The target is rare lipoprotein A, or possibly one domain of it: MGLPVSGLASTYSDFFINKMTASGDIYTHAGFTAALLPRERWREVPLGTKLKLTYQGRSVIVKVNDRGAGDGSMARVLDLSRAAYASLTGIPLSAITDKTAGIINLQSIVIVPPNSALGPVSK

The starting binder is a nanobody: EVQLVESGGGLVQPGRSLTLSCAASGSDFEIDVMGWYRQAPGKQRELVAAINGGNTDSADSVKGRFTISRDNAKNSIYLQMNSLRPEDTALYYCARITRSPWDKNYWGQGTQVTVSS

Structure prediction before any mutation:
Amino acid sequence: MGLPVSGLASTYSDFFINKMTASGDIYTHAGFTAALLPRERWREVPLGTKLKLTYQGRSVIVKVNDRGAGDGSMARVLDLSRAAYASLTGIPLSAITDKTAGIINLQSIVIVPPNSALGPVSK
Amino acid sequence: EVQLVESGGGLVQPGRSLTLSCAASGSDFEIDVMGWYRQAPGKQRELVAAINGGNTDSADSVKGRFTISRDNAKNSIYLQMNSLRPEDTALYYCARITRSPWDKNYWGQGTQVTVSS
């Protein structure tokens, strides 16, 4: 059973700025990172894995560097760094607040090679 | 449903120590980000300390005096408060801190700590 090809994603709150992720990285809103939430997928997607995410014609490559508590009642599969969320939604990073952040339904989630560049994907 | 129950508050003299406990239920506790907040009369609730896995963080005002810890077997977090000062007087809340601003935090009902000479 591989990664879901789609799924709901949210973003990180301001609380986590400068706090350590599961991999030992320090979280910043400006990085291109994600937490993988479904626990049953953690073995298949070890920390450090890069994903290409697509939403409404925009794509971004992120490093999975965190985990989250799975909620069996929720379909959410990723929590995205603020910059990754901004890239996919087209909303400027500076305009997103904890109050305005929403949930997006990713159309595609694909594992990419480890040497892939993080960040927005042109074309 | 997540439930959080604090205990261990009380009246103590300055310079003394106190340990707060918080038992959690109904959550995937081992992974949850947990924390202690406090609210003094007329002030906003403020973060005191947080624990995420094995990693801890604390407010500058309590650094070196307060230590958060977690016991996953008991689904509990603790706040060891040393060298207590009158300005530490507050209602102390246990919290489960959600990663996403879309989700709501979970709060206990609080336990009162009063430091007076």

All structures and binding changes here come from a computer model's assessment of each variant, not from measurement.

The first round changed the binder's arginine 99 to tyrosine. This CDR3 arginine lay against the target's Tyr12, Phe16, Ala35 and Asp79, formed a salt bridge with Asp66, and hydrogen-bonded to the backbones of Ser13 and Arg67. In a word, the prediction was worse. The variant could not be placed reliably, but a neutral ring is probably a poor substitute for a positive charge between two aspartates.

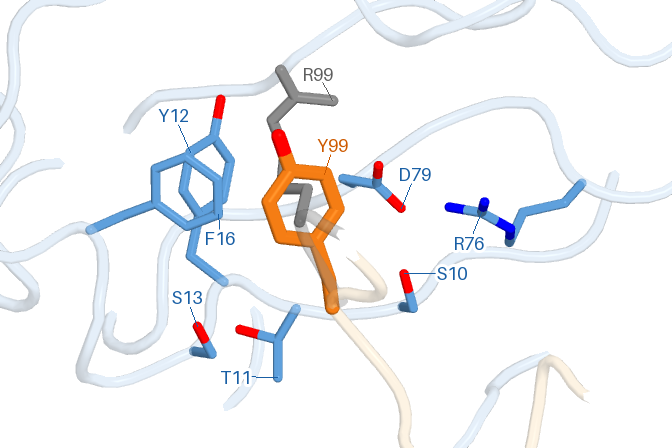
Arginine 99 to tyrosine, with the old side chain in gray, the new one in orange, and target residues including Tyr12, Phe16 and Asp79 in blue. The close-ups each come from a single predicted structure, whose polar contacts are dashed; the text follows the consensus of the predictions, so the two can differ.

Round two changed proline 101 to arginine, where CDR3 rested on the target's Thr11, Ser13 and Asp98. With this mutation, the target was predicted to be engaged less well than by the starting design. No trustworthy arrangement emerged, though proline's rigidity may help hold the loop in shape.

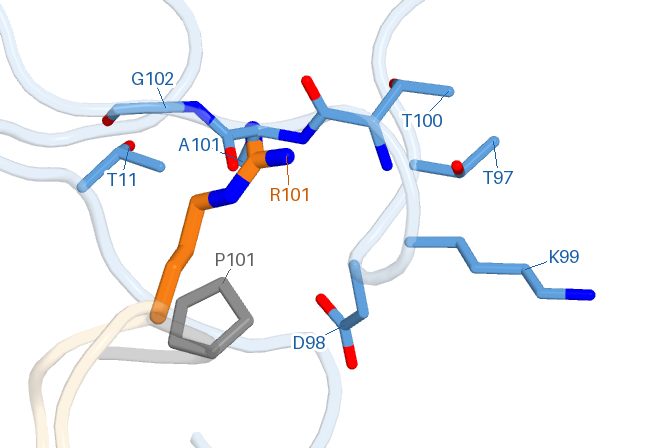
Proline 101 to arginine, overlaid on the earlier pose, near the target's Thr11 and Asp98.

Next came two CDR3 mutations, isoleucine 97 to threonine and aspartate 103 to serine. The isoleucine touched the target's Phe15, and the aspartate paired with its Arg76. The modelled complex seemed far more loosely bound. Its geometry was too uncertain to read, but giving up a hydrophobic contact and a charge pair together could explain the drop.

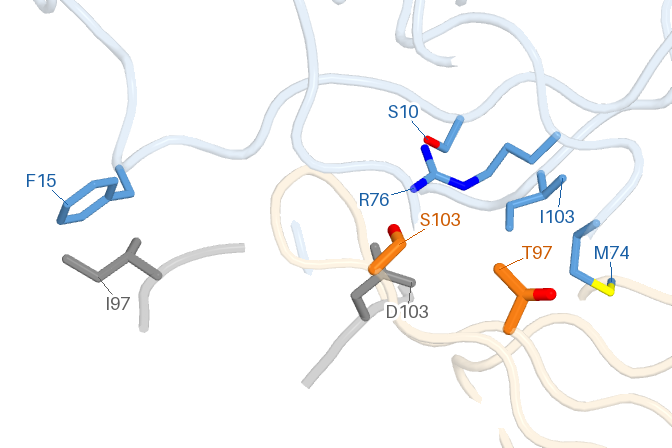
Isoleucine 97 to threonine and aspartate 103 to serine, with the target's Phe15 and Arg76.

In CDR2, round four changed alanine 50 to isoleucine and asparagine 52 to phenylalanine. Ala50 grazed the target's Phe15, while Asn52 hydrogen-bonded to the backbone of its Met20. This variant was a weaker predicted binder than the starting design. It had no dependable pose, so crowding and the loss of a polar group remain guesses.

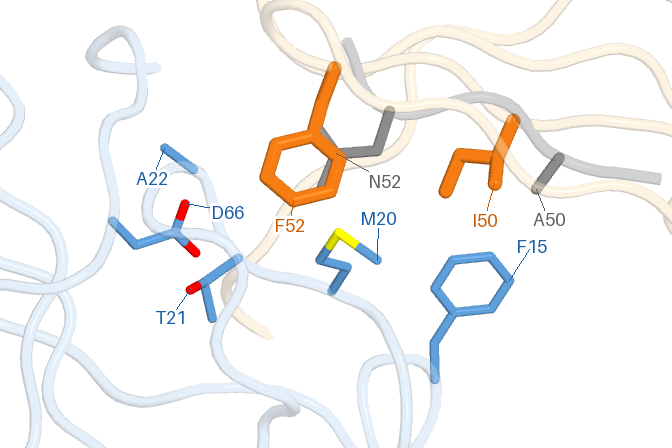
Alanine 50 to isoleucine and asparagine 52 to phenylalanine, near the target's Phe15, Met20 and Asp66.

Round five changed aspartate 57 to tryptophan, replacing a CDR2 residue that formed a salt bridge with the target's Lys19. Binding was expected to be on par with the start, which remained the working design. Tryptophan still leaned on Lys19, so contact between the ring and the lysine may have made up for the missing charge pair.

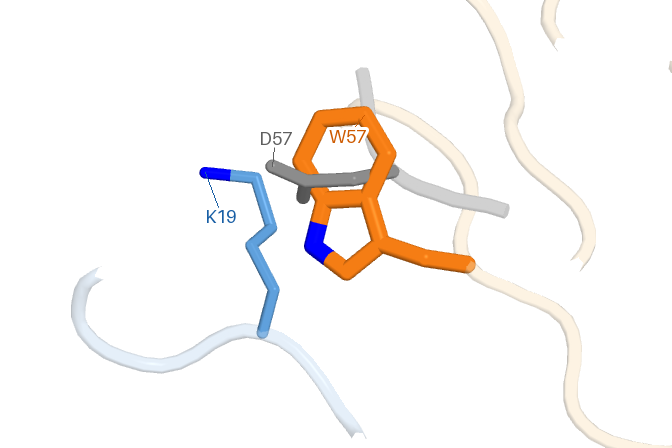
Aspartate 57 to tryptophan beside the target's Lys19.

Round six combined threonine 98 to alanine with asparagine 105 to phenylalanine, both in CDR3. Thr98 only brushed the target's Ser13 and Phe16, and Asn105 had no consistent partner. Predicted affinity turned out about the same, and the pair was not kept. Neither new side chain added a contact, although the binder's Ser100 gained a hydrogen bond to the backbone of the target's Thr11.

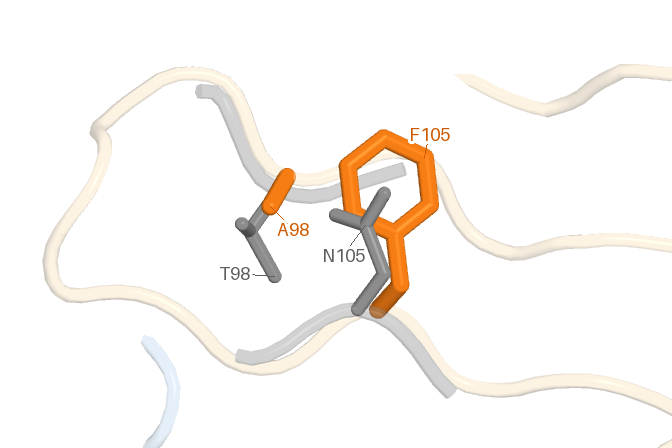
Threonine 98 to alanine and asparagine 105 to phenylalanine, with no target residue close enough to draw.

Round seven changed isoleucine 31 to tyrosine in CDR1 and serine 58 to tyrosine in CDR2. Ile31 sat against the target's Arg39, Trp42, Gly68 and Ala69, while Ser58 made no lasting contact. The computed verdict, in a word, was better, and this became the working design. Tyr31 touched Arg39 and Trp42, and Tyr58 found no regular partner. An aromatic ring may suit those flat target side chains, but neither mutation was tested alone.

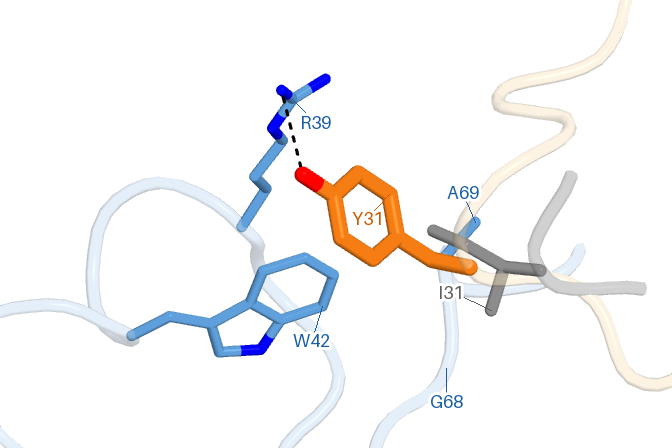
Isoleucine 31 to tyrosine, with the target's Arg39, Trp42, Gly68 and Ala69.

Round eight changed asparagine 55 to aspartate. In CDR2, Asn55 touched the target's Met20 and hydrogen-bonded to the backbones of Thr21 and Ala22. The model had the target engaged about as well as before, so the working design stood. Asp55 lost those bonds, but salt bridges appeared from the binder's Asp57 and Arg99 to the target's Lys19 and Asp79, respectively, perhaps compensating.

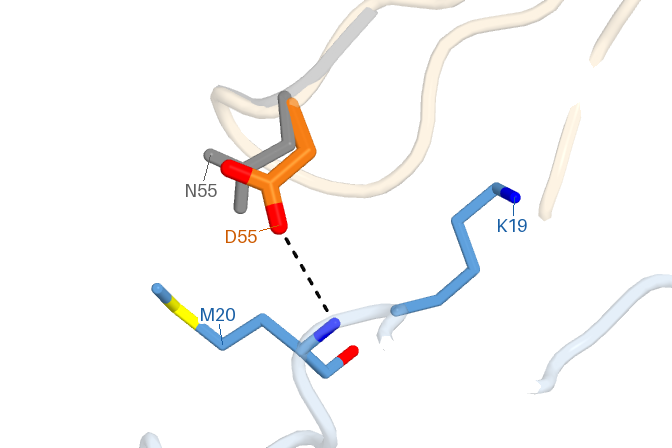
Asparagine 55 to aspartate near the target's Lys19 and Met20, with the old binder overlaid on the new pose.

Back in CDR1, round nine changed glutamate 30 to aspartate and tyrosine 31 to arginine. Glu30 skimmed the target's Arg39, and Tyr31 lay against Arg39 and Trp42. The predicted complex seemed more loosely bound. Asp30 formed a salt bridge with Arg39 as the binder's Asp28 lost its own. Arg31 hydrogen-bonded to the target backbone at Leu37 and Gly68, but it also put a positive charge beside Arg39, which may have outweighed the gains.

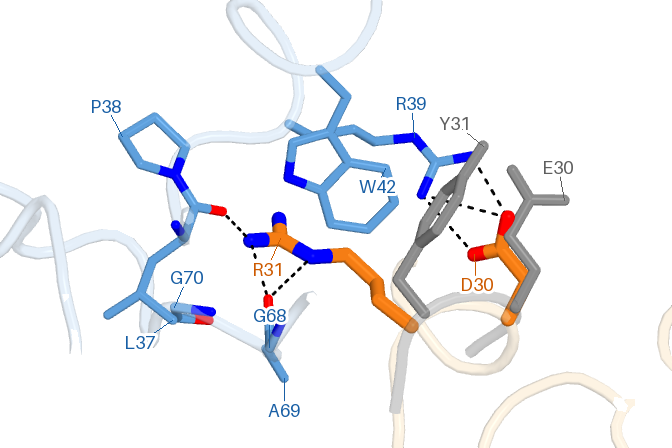
Glutamate 30 to aspartate and tyrosine 31 to arginine, near the target's Leu37, Arg39, Trp42 and Gly68.

Round ten tried threonine 98 to alanine alone, at the CDR3 position that lightly touched the target's Ser13 and Phe16. The variant was a far stronger predicted binder and became the working design. Alanine made the same glancing contacts, so these do not explain the gain. In round six, Phe105 may have masked the benefit, or the benefit may depend on the tyrosines added since.

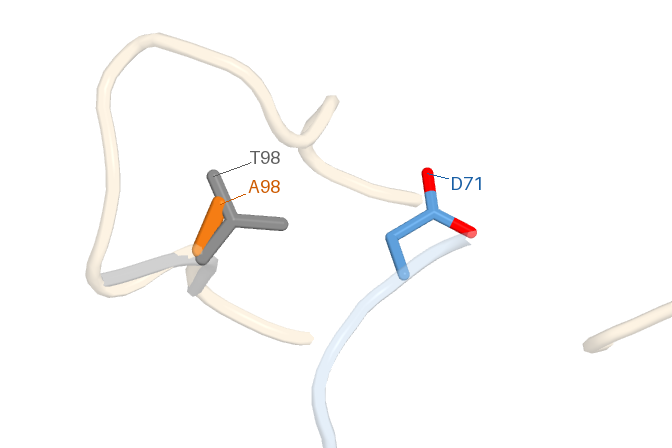
Threonine 98 to alanine, with the target's Asp71.

Round eleven changed aspartate 57 to glutamate and arginine 99 to lysine. Asp57 contacted the target's Lys19 and Met20 backbone, while Arg99's network included the Asp66 salt bridge and a hydrogen bond to the target's Tyr12. Binding was expected to be weaker than the working design's. Glu57 preserved its contacts, and Lys99 kept the salt bridge but lost the Tyr12 bond and the contact with the target's Asp79. That suggests arginine's broad, branched tip matters along with its charge, though the glutamate could share the blame.

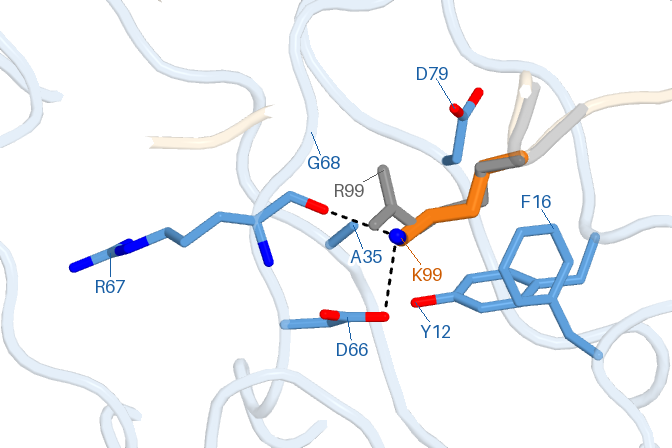
Arginine 99 to lysine among the target's Tyr12, Phe16, Asp66 and Asp79.

Round twelve paired aspartate 57 to arginine with serine 100 to glycine. Asp57 sat by the target's Lys19 and Met20, and Ser100 in CDR3 hydrogen-bonded to its Ser10. Computed affinity turned out much lower. Arg57 shifted to the target's Asn18 and Met20, Gly100 lost the Ser10 bond, and the binder's framework Leu47 left the target's Phe15. A floppier loop or an unwelcome positive charge near Lys19 could be responsible.

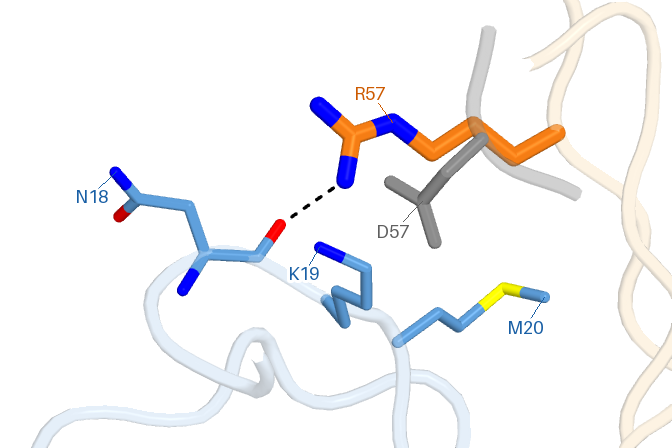
Aspartate 57 to arginine, with the target's Asn18, Lys19 and Met20.

Round thirteen changed tyrosine 31 to phenylalanine and aspartate 103 to glutamate. In the working design's model, Tyr31 now only grazed the target's Arg67, Gly68 and Ala69, while Asp103 paired with its Arg76 and lay close to its Asp71. The one-word prediction was worse. Phe31 settled against the target's Arg39, Trp42, Arg67 and Gly68, and Glu103 kept the salt bridge, so the contacts offer no clear explanation.

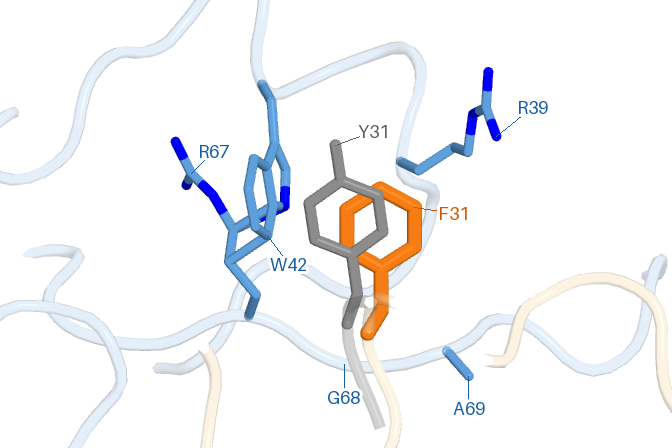
Tyrosine 31 to phenylalanine near the target's Arg39, Trp42, Arg67 and Gly68.

Round fourteen changed aspartate 28 to arginine, at a CDR1 position then just skimming the target's Ala69. Predicted engagement was about equal to the working design's, and the mutation was left behind. Arg28 rested against the target's Arg39 despite their like charges, so added contact and repulsion may have roughly cancelled.

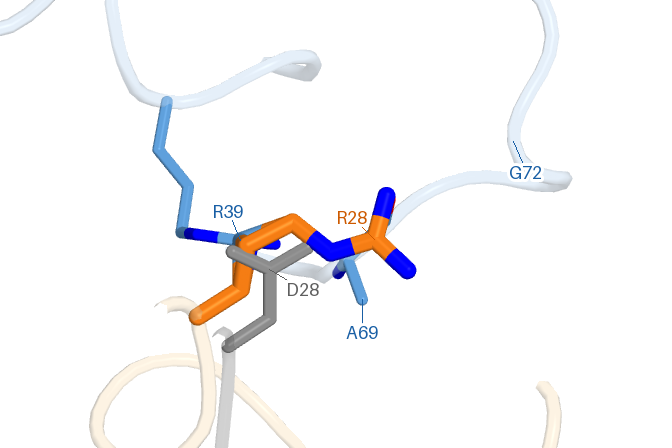
Aspartate 28 to arginine, with the target's Arg39, Ala69 and Gly72.

Round fifteen changed proline 101 to leucine and aspartate 103 to leucine. The proline touched the target's Tyr12, Ser13 and Asp98, and the aspartate bridged to its Arg76. The modelled complex seemed much less tightly bound. Leu101 lost Tyr12, and Leu103 lay against the target's charged Asp71 and Arg76 with no way to pair with either. Both that mismatch and the loss of proline's stiffness are plausible costs.

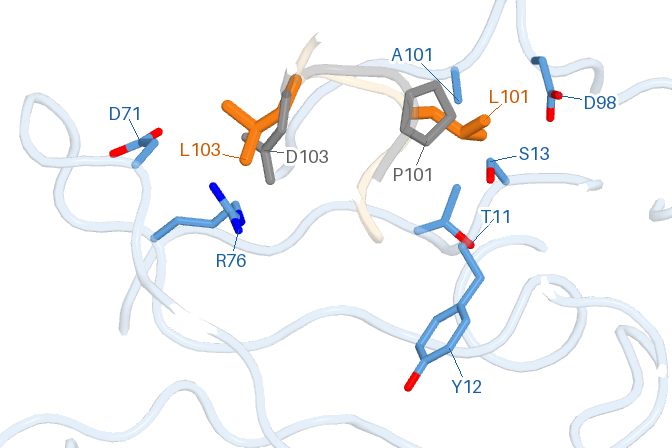
Proline 101 to leucine and aspartate 103 to leucine, near the target's Tyr12, Asp71, Arg76 and Asp98.

Round sixteen changed aspartate 32 to alanine in CDR1 and tryptophan 102 to isoleucine in CDR3. Asp32 brushed the target's Ala69, while Trp102 touched the target's Gly102 and Ile103 and hydrogen-bonded to its Ala101 backbone. This variant was a stronger predicted binder, and both mutations joined the working design. Ile102 gave up the hydrogen bond, kept the other two contacts and added the target's Ser10 and Arg76. Ala32 grazed the target's Asp71. The compact isoleucine may fit better, or removing a negative charge near Asp71 may have helped.

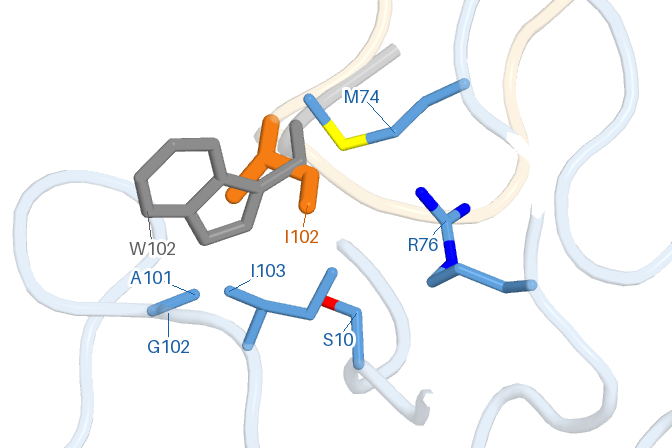
Tryptophan 102 to isoleucine among the target's Ser10, Arg76, Gly102 and Ile103.

Round seventeen changed tyrosine 31 to serine and asparagine 55 to glycine. Tyr31 now lay on the target's Leu37, Pro38 and Arg67, and Asn55 held the target's stretch from Met20 to Ala22. The variant was expected to bind more weakly than the working design. Ser31 touched the target's Trp42 and Gly68 instead, and Gly55 lost both hydrogen bonds to the backbone. Losing those bonds was tolerated in round eight, so the missing ring or glycine's flexibility may matter more.

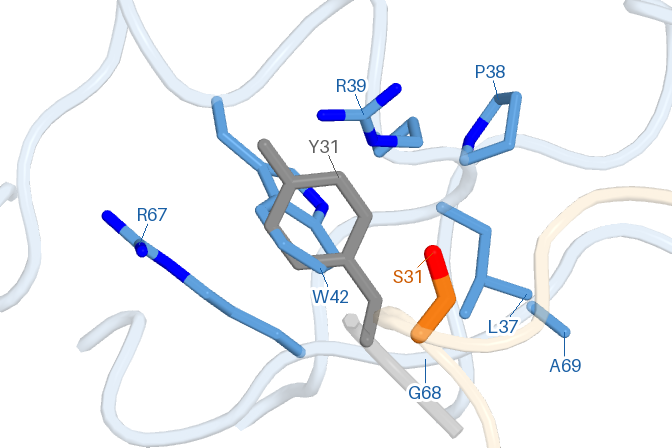
Tyrosine 31 to serine, with the target's Leu37, Pro38, Trp42, Arg67 and Gly68.

Round eighteen changed valine 33 to leucine in CDR1 and arginine 96 to serine in CDR3. Val33 touched the target's Phe16, and Arg96 formed a salt bridge with its Asp71. Predicted affinity came out far lower. Leu33 reached both Phe15 and Phe16, while Ser96 had no steady hold on the target. The lost salt bridge is a likely cause, although the larger leucine may also have displaced CDR1, whose other contacts shifted.

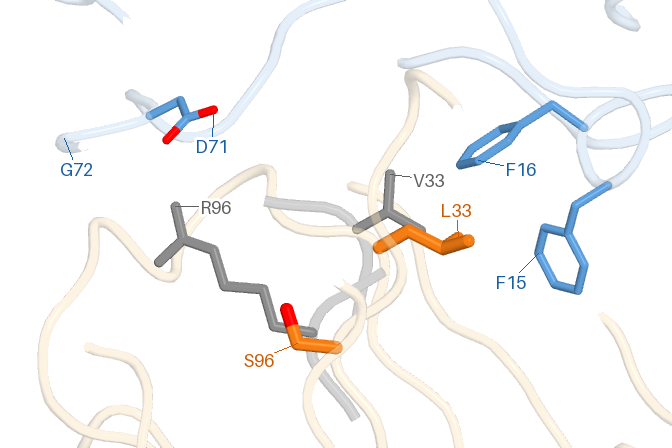
Valine 33 to leucine and arginine 96 to serine, near the target's Phe15, Phe16 and Asp71.

The best design overall came from round sixteen and carried Tyr31, Ala32, Tyr58, Ala98 and Ile102. It was predicted to bind far better than the start, with a confidently modelled interface.

Its sequence is: EVQLVESGGGLVQPGRSLTLSCAASGSDFEYAVMGWYRQAPGKQRELVAAINGGNTDYADSVKGRFTISRDNAKNSIYLQMNSLRPEDTALYYCARIARSPIDKNYWGQGTQVTVSS

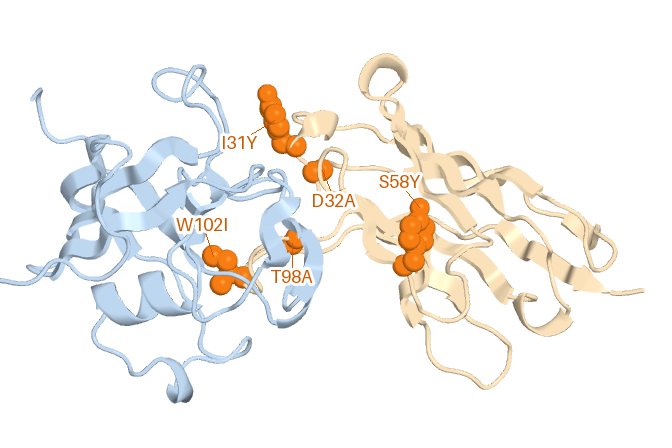
The whole final complex, with the target in pale blue, the binder in pale orange, and side chains that differ from the start as orange spheres.

Against this target, the predictions favor a binder whose CDR3 supplies matched charges: Arg99 for the target's Asp66, Arg96 for its Asp71, and Asp103 for its Arg76. In the same loop they favor a small alanine at 98, a hydrogen-bonding serine at 100, a rigid proline at 101 and a compact, hydrophobic isoleucine at 102. The evidence is most direct for positions 98, 99 and 101, which were each mutated alone.

Around that core, the favored binder covers the target's Phe15 and Phe16 with hydrophobic Val33, Leu47 and Ile97, keeps tyrosine at 31, and offers polar Asn52 to the target's Met20 backbone. Binder positions 28, 55 and 57 each tolerated a substitution. The predictions argue against replacing Arg99 or Pro101 and, less directly, against changing Asp103, removing Arg96, adding bulk at 50 and 52, or putting arginine at 31 or glycine at 100.